# Nanobody Mutants Against Antitoxin HigA

The target is antitoxin HigA from Haemophilus influenzae.

Target sequence: MEKLEFISLENLKQDLIAQDPTFETRLVVHKQQQAIVQQLKADRLAKQLTQQDIANLTGIKTQNISRLERGMVIPKADTLIRYAQALGGTFQYVPA

Starting nanobody binder, numbered sequentially along the chain: EVQLVESGGGLVQAGGSLRLSCVASGIISSINAMAWYRQPPGNERDWVATIMGEQLNYADSVKGRFTVSRDNAKNTLYLQMNSLEPEDTATYYCWDTARSIWGQGTLVTVSS

The two are predicted to dock like this:
Amino acid sequence: MEKLEFISLENLKQDLIAQDPTFETRLVVHKQQQAIVQQLKADRLAKQLTQQDIANLTGIKTQNISRLERGMVIPKADTLIRYAQALGGTFQYVPA
Amino acid sequence: EVQLVESGGGLVQAGGSLRLSCVASGIISSINAMAWYRQPPGNERDWVATIMGEQLNYADSVKGRFTVSRDNAKNTLYLQMNSLEPEDTATYYCWDTARSIWGQGTLVTVSS
């Protein structure tokens, strides 16, 4: 029997969903968290602020701002709120 | 539009004190992050201190010597500078990060 099999990204995703039914929900949450971080980063860049400037304004270590922006950590709500405050922004819940 | 005007700079001997003021033309009580920066002669601007809500942060070089405070009734941010050293000689700027605006600066000269 000869078989050349490739697991597509979609097939791997479906396998992970089958093994863990919470996987798709966790992926959606992760994407939303990263979108928030990228909005904060975009506003920082538009204001011509460095990561060091955010660290100075918030008291968060510069290394942690860097890890956050590179997607290397799960964003904590505290961190996101303090980052937004340094930019003069706020978060709000928008009901459906 | 908000404008920022710094004052209180001058010539002081090492070990002395000055209090800088930054008066905003608009209301600053809505609590954006405000900061003091300084530019030594021939150098780039360096961060000095931040106030954000009730949180205060200071550069290591000024901790224990400088204190930032705010008087919302007067739309004024203050920098109390004690134990001044010649290395503190710079033009001091107020910064409103949310509006991306700087003041005009006030010169502090610390003589040895």

All structures and outcomes here are computed rather than measured, so real binding may differ.

## 1. Thr50→Val

What happens when Thr50 in the binder's CDR2 becomes valine?

Prediction: The modelled interface deteriorates sharply, and the starting design remains the template for further changes. Thr50 hydrogen-bonds to the backbone of target Asn56 and rests against target Leu57, whereas the mutant cannot be placed reliably. Valine has a similar shape but no hydroxyl, which suggests that this spot favors a polar side chain.

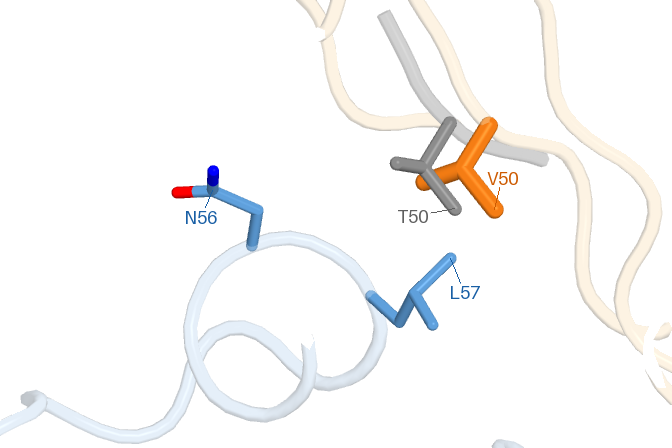
Thr50→Val near target Asn56 and Leu57, with the old side chain in gray, the new one in orange and target residues in blue. These views use one predicted model apiece and draw its polar contacts as dashes; the text counts only contacts that most of the models share.

## 2. Asn32→His

How does histidine compare with asparagine at binder position 32, in CDR1?

Prediction: This mutant is a better predicted binder and becomes the template. Asn32 only grazes target Gly88. His32 lies against target Gln85 and Gly88 and hydrogen-bonds to the backbone of Gly88 and Gly89, so its polar ring seems well suited to this loop. Binder Ala33 also gains contact with target Leu57, although binder Thr97 loses its hydrogen bond to the backbone of target Ala86.

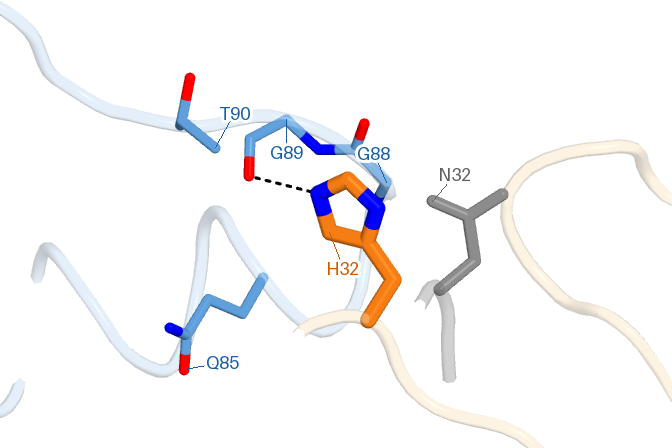
Asn32→His beside target Gln85, Gly88, Gly89 and Thr90.

## 3. Ala98→Pro

What does proline do in place of Ala98 in the binder's CDR3?

Prediction: The change is predicted to be deleterious and is not kept. Proline presses against target Leu87 and Gly88, which alanine hardly reaches, and binder Asn57 gains a hydrogen bond to the backbone of target Leu57. However, binder His32 loses its contact with target Gln85 and its bonds to the glycine loop, which probably outweighs the gains.

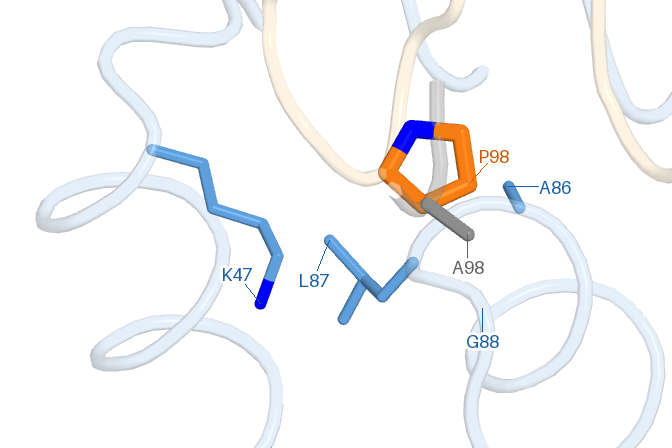
Ala98→Pro with target Lys47, Ala86, Leu87 and Gly88.

## 4. Gln55→Leu

What follows from replacing the binder's polar Gln55, in CDR2, with leucine?

Prediction: The change is predicted to be neutral, and the template keeps glutamine. A hydrogen bond to the backbone of target Thr58 gives way to nonpolar contact with the same residue, while binder Asn57 gains a bond to the backbone of target Asn56. These effects appear to cancel.

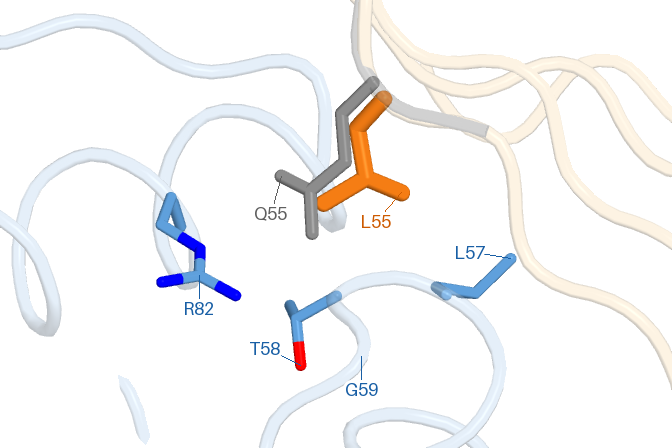
Gln55→Leu near target Leu57, Thr58, Gly59 and Arg82.

## 5. Met52→Thr

How does the binder fare with threonine in place of Met52 in CDR2?

Prediction: It underperforms badly in silico, so methionine stays. Met52 spans target helix residues Thr58, Arg82, Gln85 and Ala86, while the mutant yields no dependable complex. A short, branched side chain probably cannot cover the surface that long, flexible methionine does.

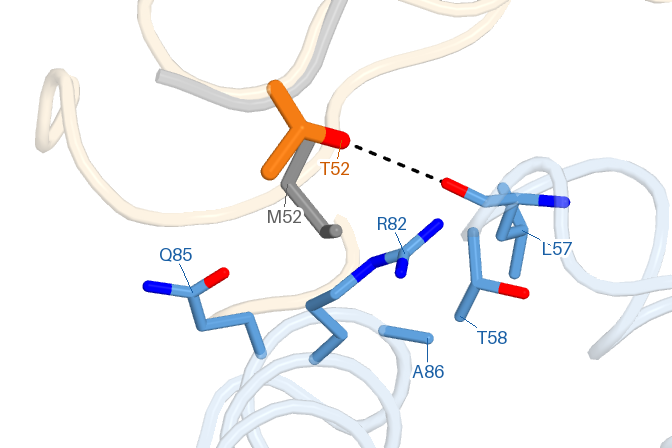
Met52→Thr among target Leu57, Thr58, Arg82, Gln85 and Ala86.

## 6. Thr50→Val and Met52→Phe

What if the binder's CDR2 takes valine at 50 and phenylalanine at 52 together?

Prediction: The pair is predicted to be strongly deleterious and is dropped. No reliable arrangement replaces the contacts of Thr50 with target Asn56 and Leu57, or of Met52 with the target helices. Valine alone is already very damaging, so the effect of the aromatic ring cannot be judged.

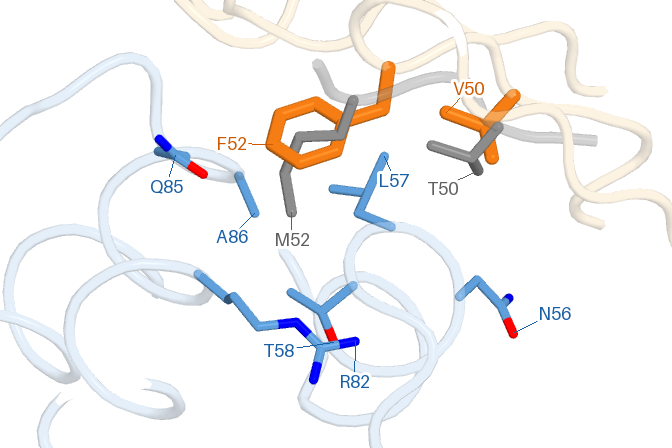
Thr50→Val and Met52→Phe with target Asn56, Leu57, Thr58, Arg82, Gln85 and Ala86.

## 7. Thr50→Ile and Ala98→Lys

How does the binder respond to isoleucine at 50 in CDR2 plus lysine at 98 in CDR3?

Prediction: It is a far poorer predicted binder, and the template stands. The mutant's position on the target is uncertain. Isoleucine, like valine, lacks a hydroxyl to offer target Asn56, and lysine brings bulk and charge where alanine skims target Leu87 and Gly88. Either could contribute.

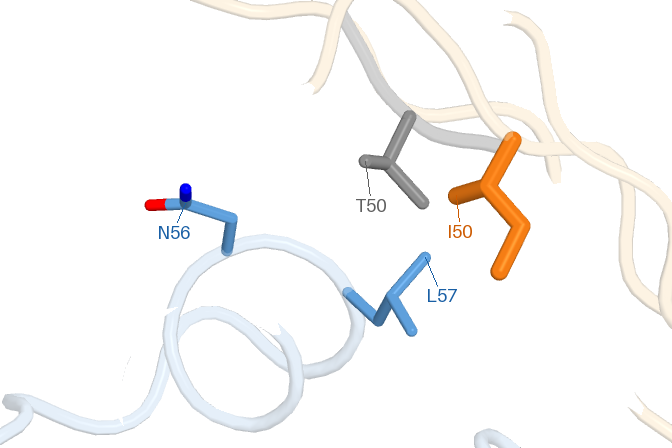
Thr50→Ile beside target Asn56 and Leu57.

## 8. His32→Ser and Ala33→Pro

What comes of placing serine and proline side by side in the binder's CDR1?

Prediction: The modelled interface deteriorates, and neither change is kept. Ser32 makes no lasting contact, giving up histidine's hold on target Gln85, Gly88 and Gly89. Pro33 meets target Ala86, whereas alanine meets Leu57. Serine may be too short to reach the loop, but its effect cannot be separated from proline's.

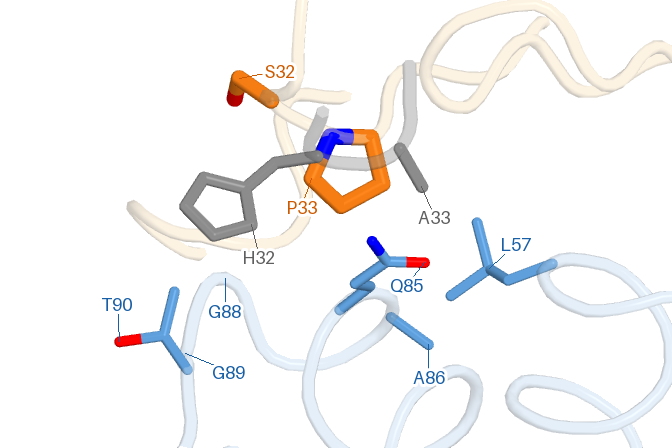
His32→Ser and Ala33→Pro near target Leu57, Gln85, Ala86, Gly88 and Gly89.

## 9. Ile31→Asp

What does a negative charge do at binder position 31, in CDR1?

Prediction: The mutant underperforms in silico and is set aside. Isoleucine brushes target Gln85 and Thr90, and aspartate brushes only Gln85. Binder Tyr37 gains a hydrogen bond to target Asp53, but binder His32 loses its contact with target Gln85 and its bond to Gly89. The cost may therefore come from unsettling the neighboring histidine.

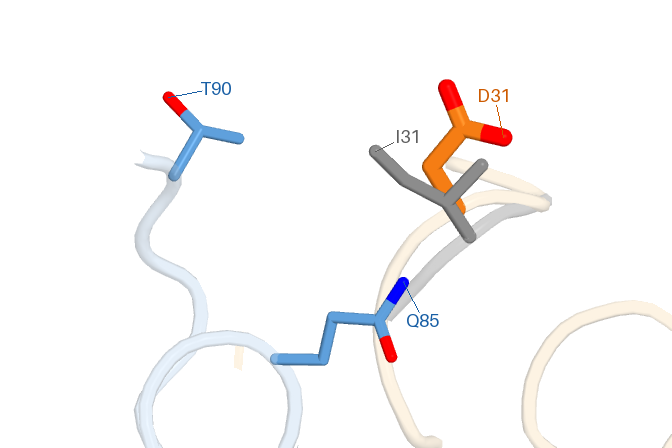
Ile31→Asp with target Gln85 and Thr90.

## 10. Asn57→Asp

What happens when the amide of binder Asn57, in CDR2, becomes a carboxylate?

Prediction: The modelled interface deteriorates greatly, so the template is unchanged. Asparagine lightly touches the target from Asn56 to Gly59, and with aspartate no convincing complex emerges. The side chains are alike in size, so the negative charge may be poorly suited to the target's nearby backbone carbonyls.

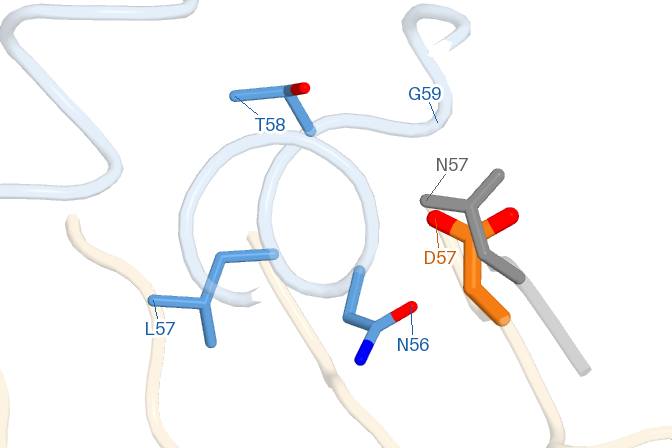
Asn57→Asp alongside target Asn56, Leu57, Thr58 and Gly59.

## 11. Thr97→Ser

What is the effect of removing a methyl group from Thr97 in the binder's CDR3?

Prediction: The change is predicted to be beneficial and joins His32 in the template. Threonine leans on target Leu57, whereas serine hydrogen-bonds to the backbone of target Gln85. The unbranched side chain may be freer to turn its hydroxyl toward the end of that target helix.

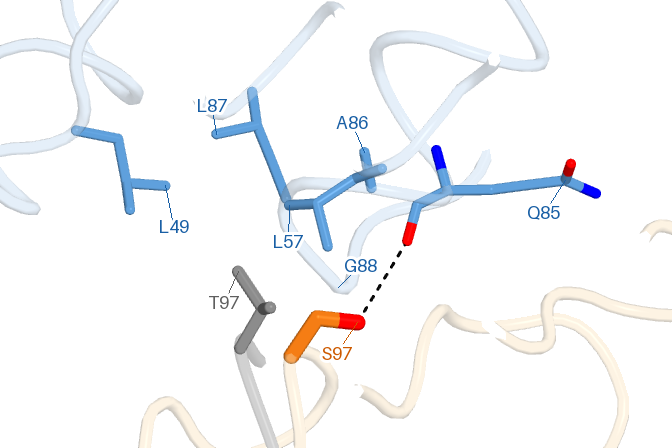
Thr97→Ser among target Leu49, Leu57, Gln85, Ala86, Leu87 and Gly88.

## 12. Met52→Leu

How does leucine, another hydrophobic residue, compare with the binder's Met52?

Prediction: The mutant is a poorer predicted binder, and methionine is retained. Of methionine's target partners, Thr58, Arg82, Gln85 and Ala86, leucine keeps only Gln85. Hydrophobicity alone seems insufficient at this CDR2 position, where reach and flexibility probably matter too.

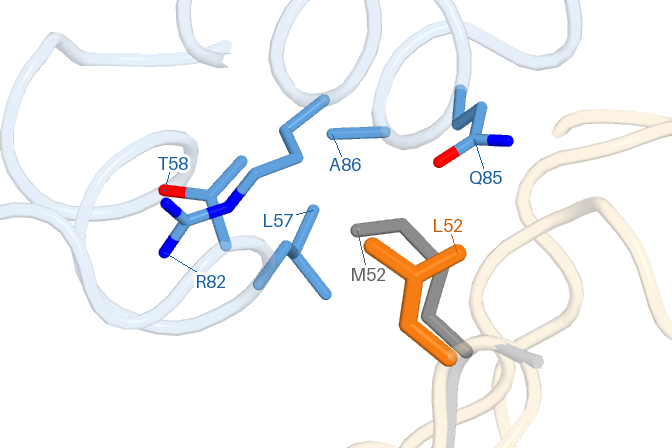
Met52→Leu with target Leu57, Thr58, Arg82, Gln85 and Ala86.

## 13. Asn57→Lys

What does positively charged lysine do at binder position 57?

Prediction: It is predicted to be deleterious and is not adopted. Lysine settles against target Gly59, which asparagine only skims, but binder Gln55 loses its hydrogen bond to the backbone of target Thr58. Lysine forms no such bond itself, so its charge may lack a suitable partner.

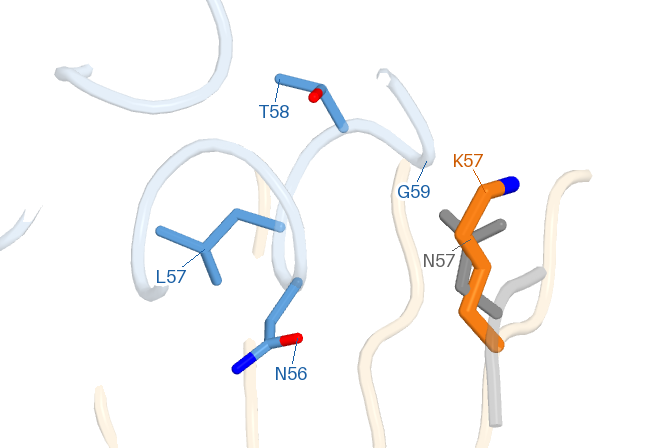
Asn57→Lys near target Asn56, Leu57, Thr58 and Gly59.

## 14. His32→Asn and Gln55→Thr

What if binder position 32 returns to asparagine while position 55 becomes threonine?

Prediction: The mutant underperforms the template in silico and is discarded. Asn32 still contacts target Gly88, but lacks histidine's backbone hydrogen bonds and its contacts with target Gln85 and Gly89. Thr55 loses the bond to target Thr58 and finds no steady partner. The result agrees with mutant 2, though threonine may share the cost.

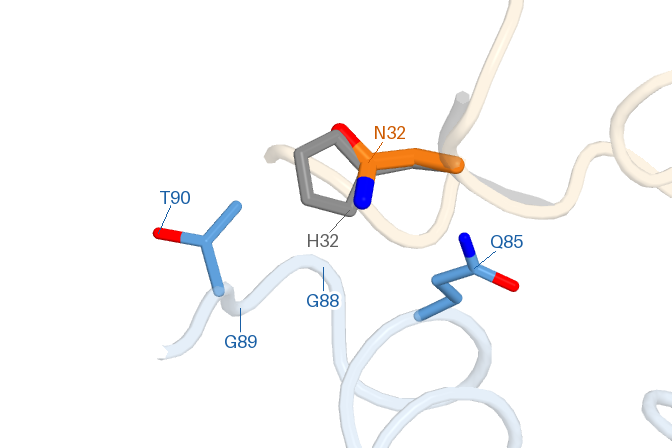
His32→Asn beside target Gln85, Gly88, Gly89 and Thr90.

## 15. Thr50→Ser and Asn57→Arg

How do serine at 50 and arginine at 57 fare together in the binder's CDR2?

Prediction: The modelled interface improves, and both changes enter the template. Ser50 only grazes target Asn56 and Leu57, giving up threonine's hydrogen bond to the Asn56 backbone. Arg57 now bonds to that backbone and lies against target Gly59, while binder Ser97 loses its bond to target Gln85. Arginine's long reach may let it take over threonine's role, but neither change is tested alone.

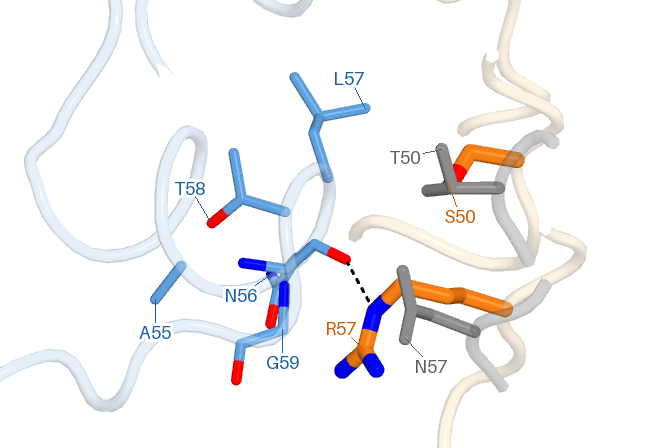
Thr50→Ser and Asn57→Arg with target Ala55, Asn56, Leu57, Thr58 and Gly59.

## 16. Met52→Leu

What does leucine at binder position 52 do now that Ser50 and Arg57 are present?

Prediction: It is predicted to be strongly deleterious, so Met52 stays. Leucine contacts target Leu57, Thr58 and Gln85 but misses Arg82 and Ala86. Binder Ser50 gains a bond to the backbone of target Asn56, yet binder His32 lets go of target Gln85 and Gly89. This disturbance of CDR1 may explain why the penalty exceeds that in mutant 12.

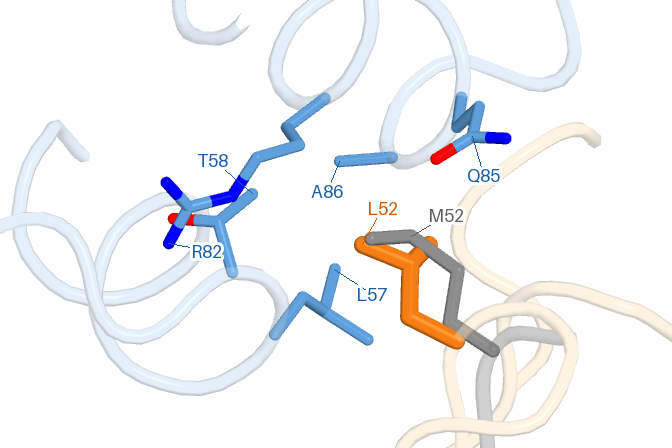
Met52→Leu among target Leu57, Thr58, Arg82, Gln85 and Ala86.

## 17. Ala33→Pro and Ala98→Trp

What results from proline at 33 in the binder's CDR1 with tryptophan at 98 in CDR3?

Prediction: The mutant is a much poorer predicted binder and is not carried forward. Proline, which has no backbone NH, trades alanine's main-chain hydrogen bond with target Gln85 for contact with Leu57 and Ala86. Where Ala98 merely brushes target Gly88, tryptophan covers Leu87 and Gly88 and bonds to the Gln85 backbone.

Binder Ser50 and Ser97 also gain bonds to the target backbone, but binder His32 loses its hold on target Gln85 and Gly88. The new contacts apparently cannot make up for those lost in CDR1, and either change could be responsible.

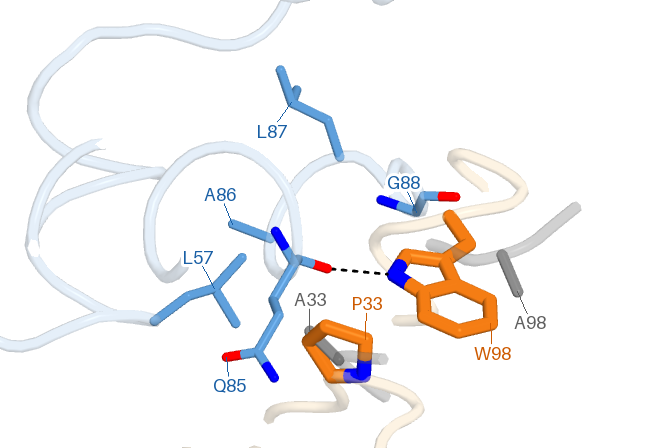
Ala33→Pro and Ala98→Trp near target Leu57, Gln85, Ala86, Leu87 and Gly88.

## 18. Met52→Arg

How does arginine, also long and flexible, fare in place of the binder's Met52?

Prediction: The modelled interface deteriorates severely, and the template holds. Methionine's contacts across the target helices give way to an uncertain placement. Arginine has the length, but its charge is probably unwelcome in a spot that suits a nonpolar chain and lies beside target Arg82.

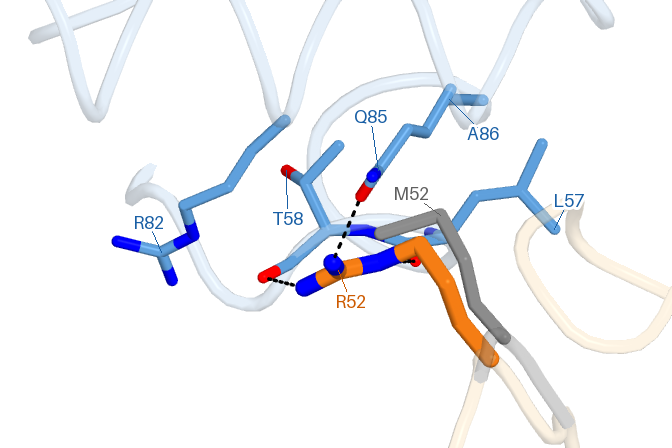
Met52→Arg with target Leu57, Thr58, Arg82, Gln85 and Ala86.

## 19. Ile31→Leu

What happens when Ile31 in the binder's CDR1 becomes its isomer, leucine?

Prediction: The mutant underperforms in silico, so isoleucine remains. Leucine keeps the faint contact with target Gln85 but not with Thr90, and binder His32 loses its grip on target Gln85 and Gly89. Aspartate has a similar effect, suggesting that isoleucine's shape helps position the histidine.

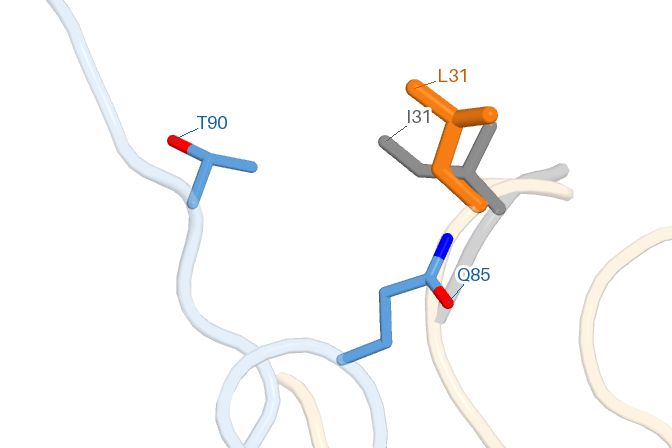
Ile31→Leu beside target Gln85 and Thr90.

## Which design comes out best?

Mutant 15, carrying Asn32→His, Thr50→Ser, Asn57→Arg and Thr97→Ser, is the best overall. It is a far better predicted binder than the starting design, and its interface is modelled with moderate confidence.

Final sequence: EVQLVESGGGLVQAGGSLRLSCVASGIISSIHAMAWYRQPPGNERDWVASIMGEQLRYADSVKGRFTVSRDNAKNTLYLQMNSLEPEDTATYYCWDSARSIWGQGTLVTVSS

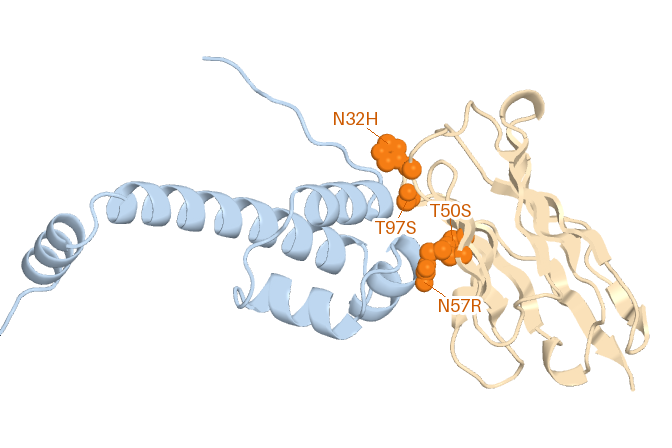
The whole final complex, with the target in pale blue, the binder in pale orange and the side chains that differ from the start as orange spheres.

## What does HigA want from a binder?

The predictions favor hydrogen bonds to the target's backbone, combined with well-fitted nonpolar contact. In CDR1, they favor histidine at 32 for the target's Gly88–Gly89 loop, flanked by Ile31 and by Ala33, whose main chain bonds to target Gln85. In CDR2, they favor long, uncharged methionine at 52 across target Thr58, Arg82, Gln85 and Ala86. A small hydroxyl residue suits position 50, and serine there pairs well with arginine at 57 reaching the backbone of target Asn56. In CDR3, serine is preferred to threonine at 97.

Binder Tyr37 bonds to target Asp53, binder Trp47 rests on target Asn56, and binder Trp95 covers target Leu49 and Leu57, though no mutant tests these positions.

The predictions disfavor valine at binder position 50, branched or positively charged replacements for Met52, aspartate or lysine at 57, and proline at 98. Proline at 33 and large residues at 98 also fare poorly, but appear only in paired changes. Every mutant that loosens His32 is a poorer predicted binder, even when it adds contacts elsewhere.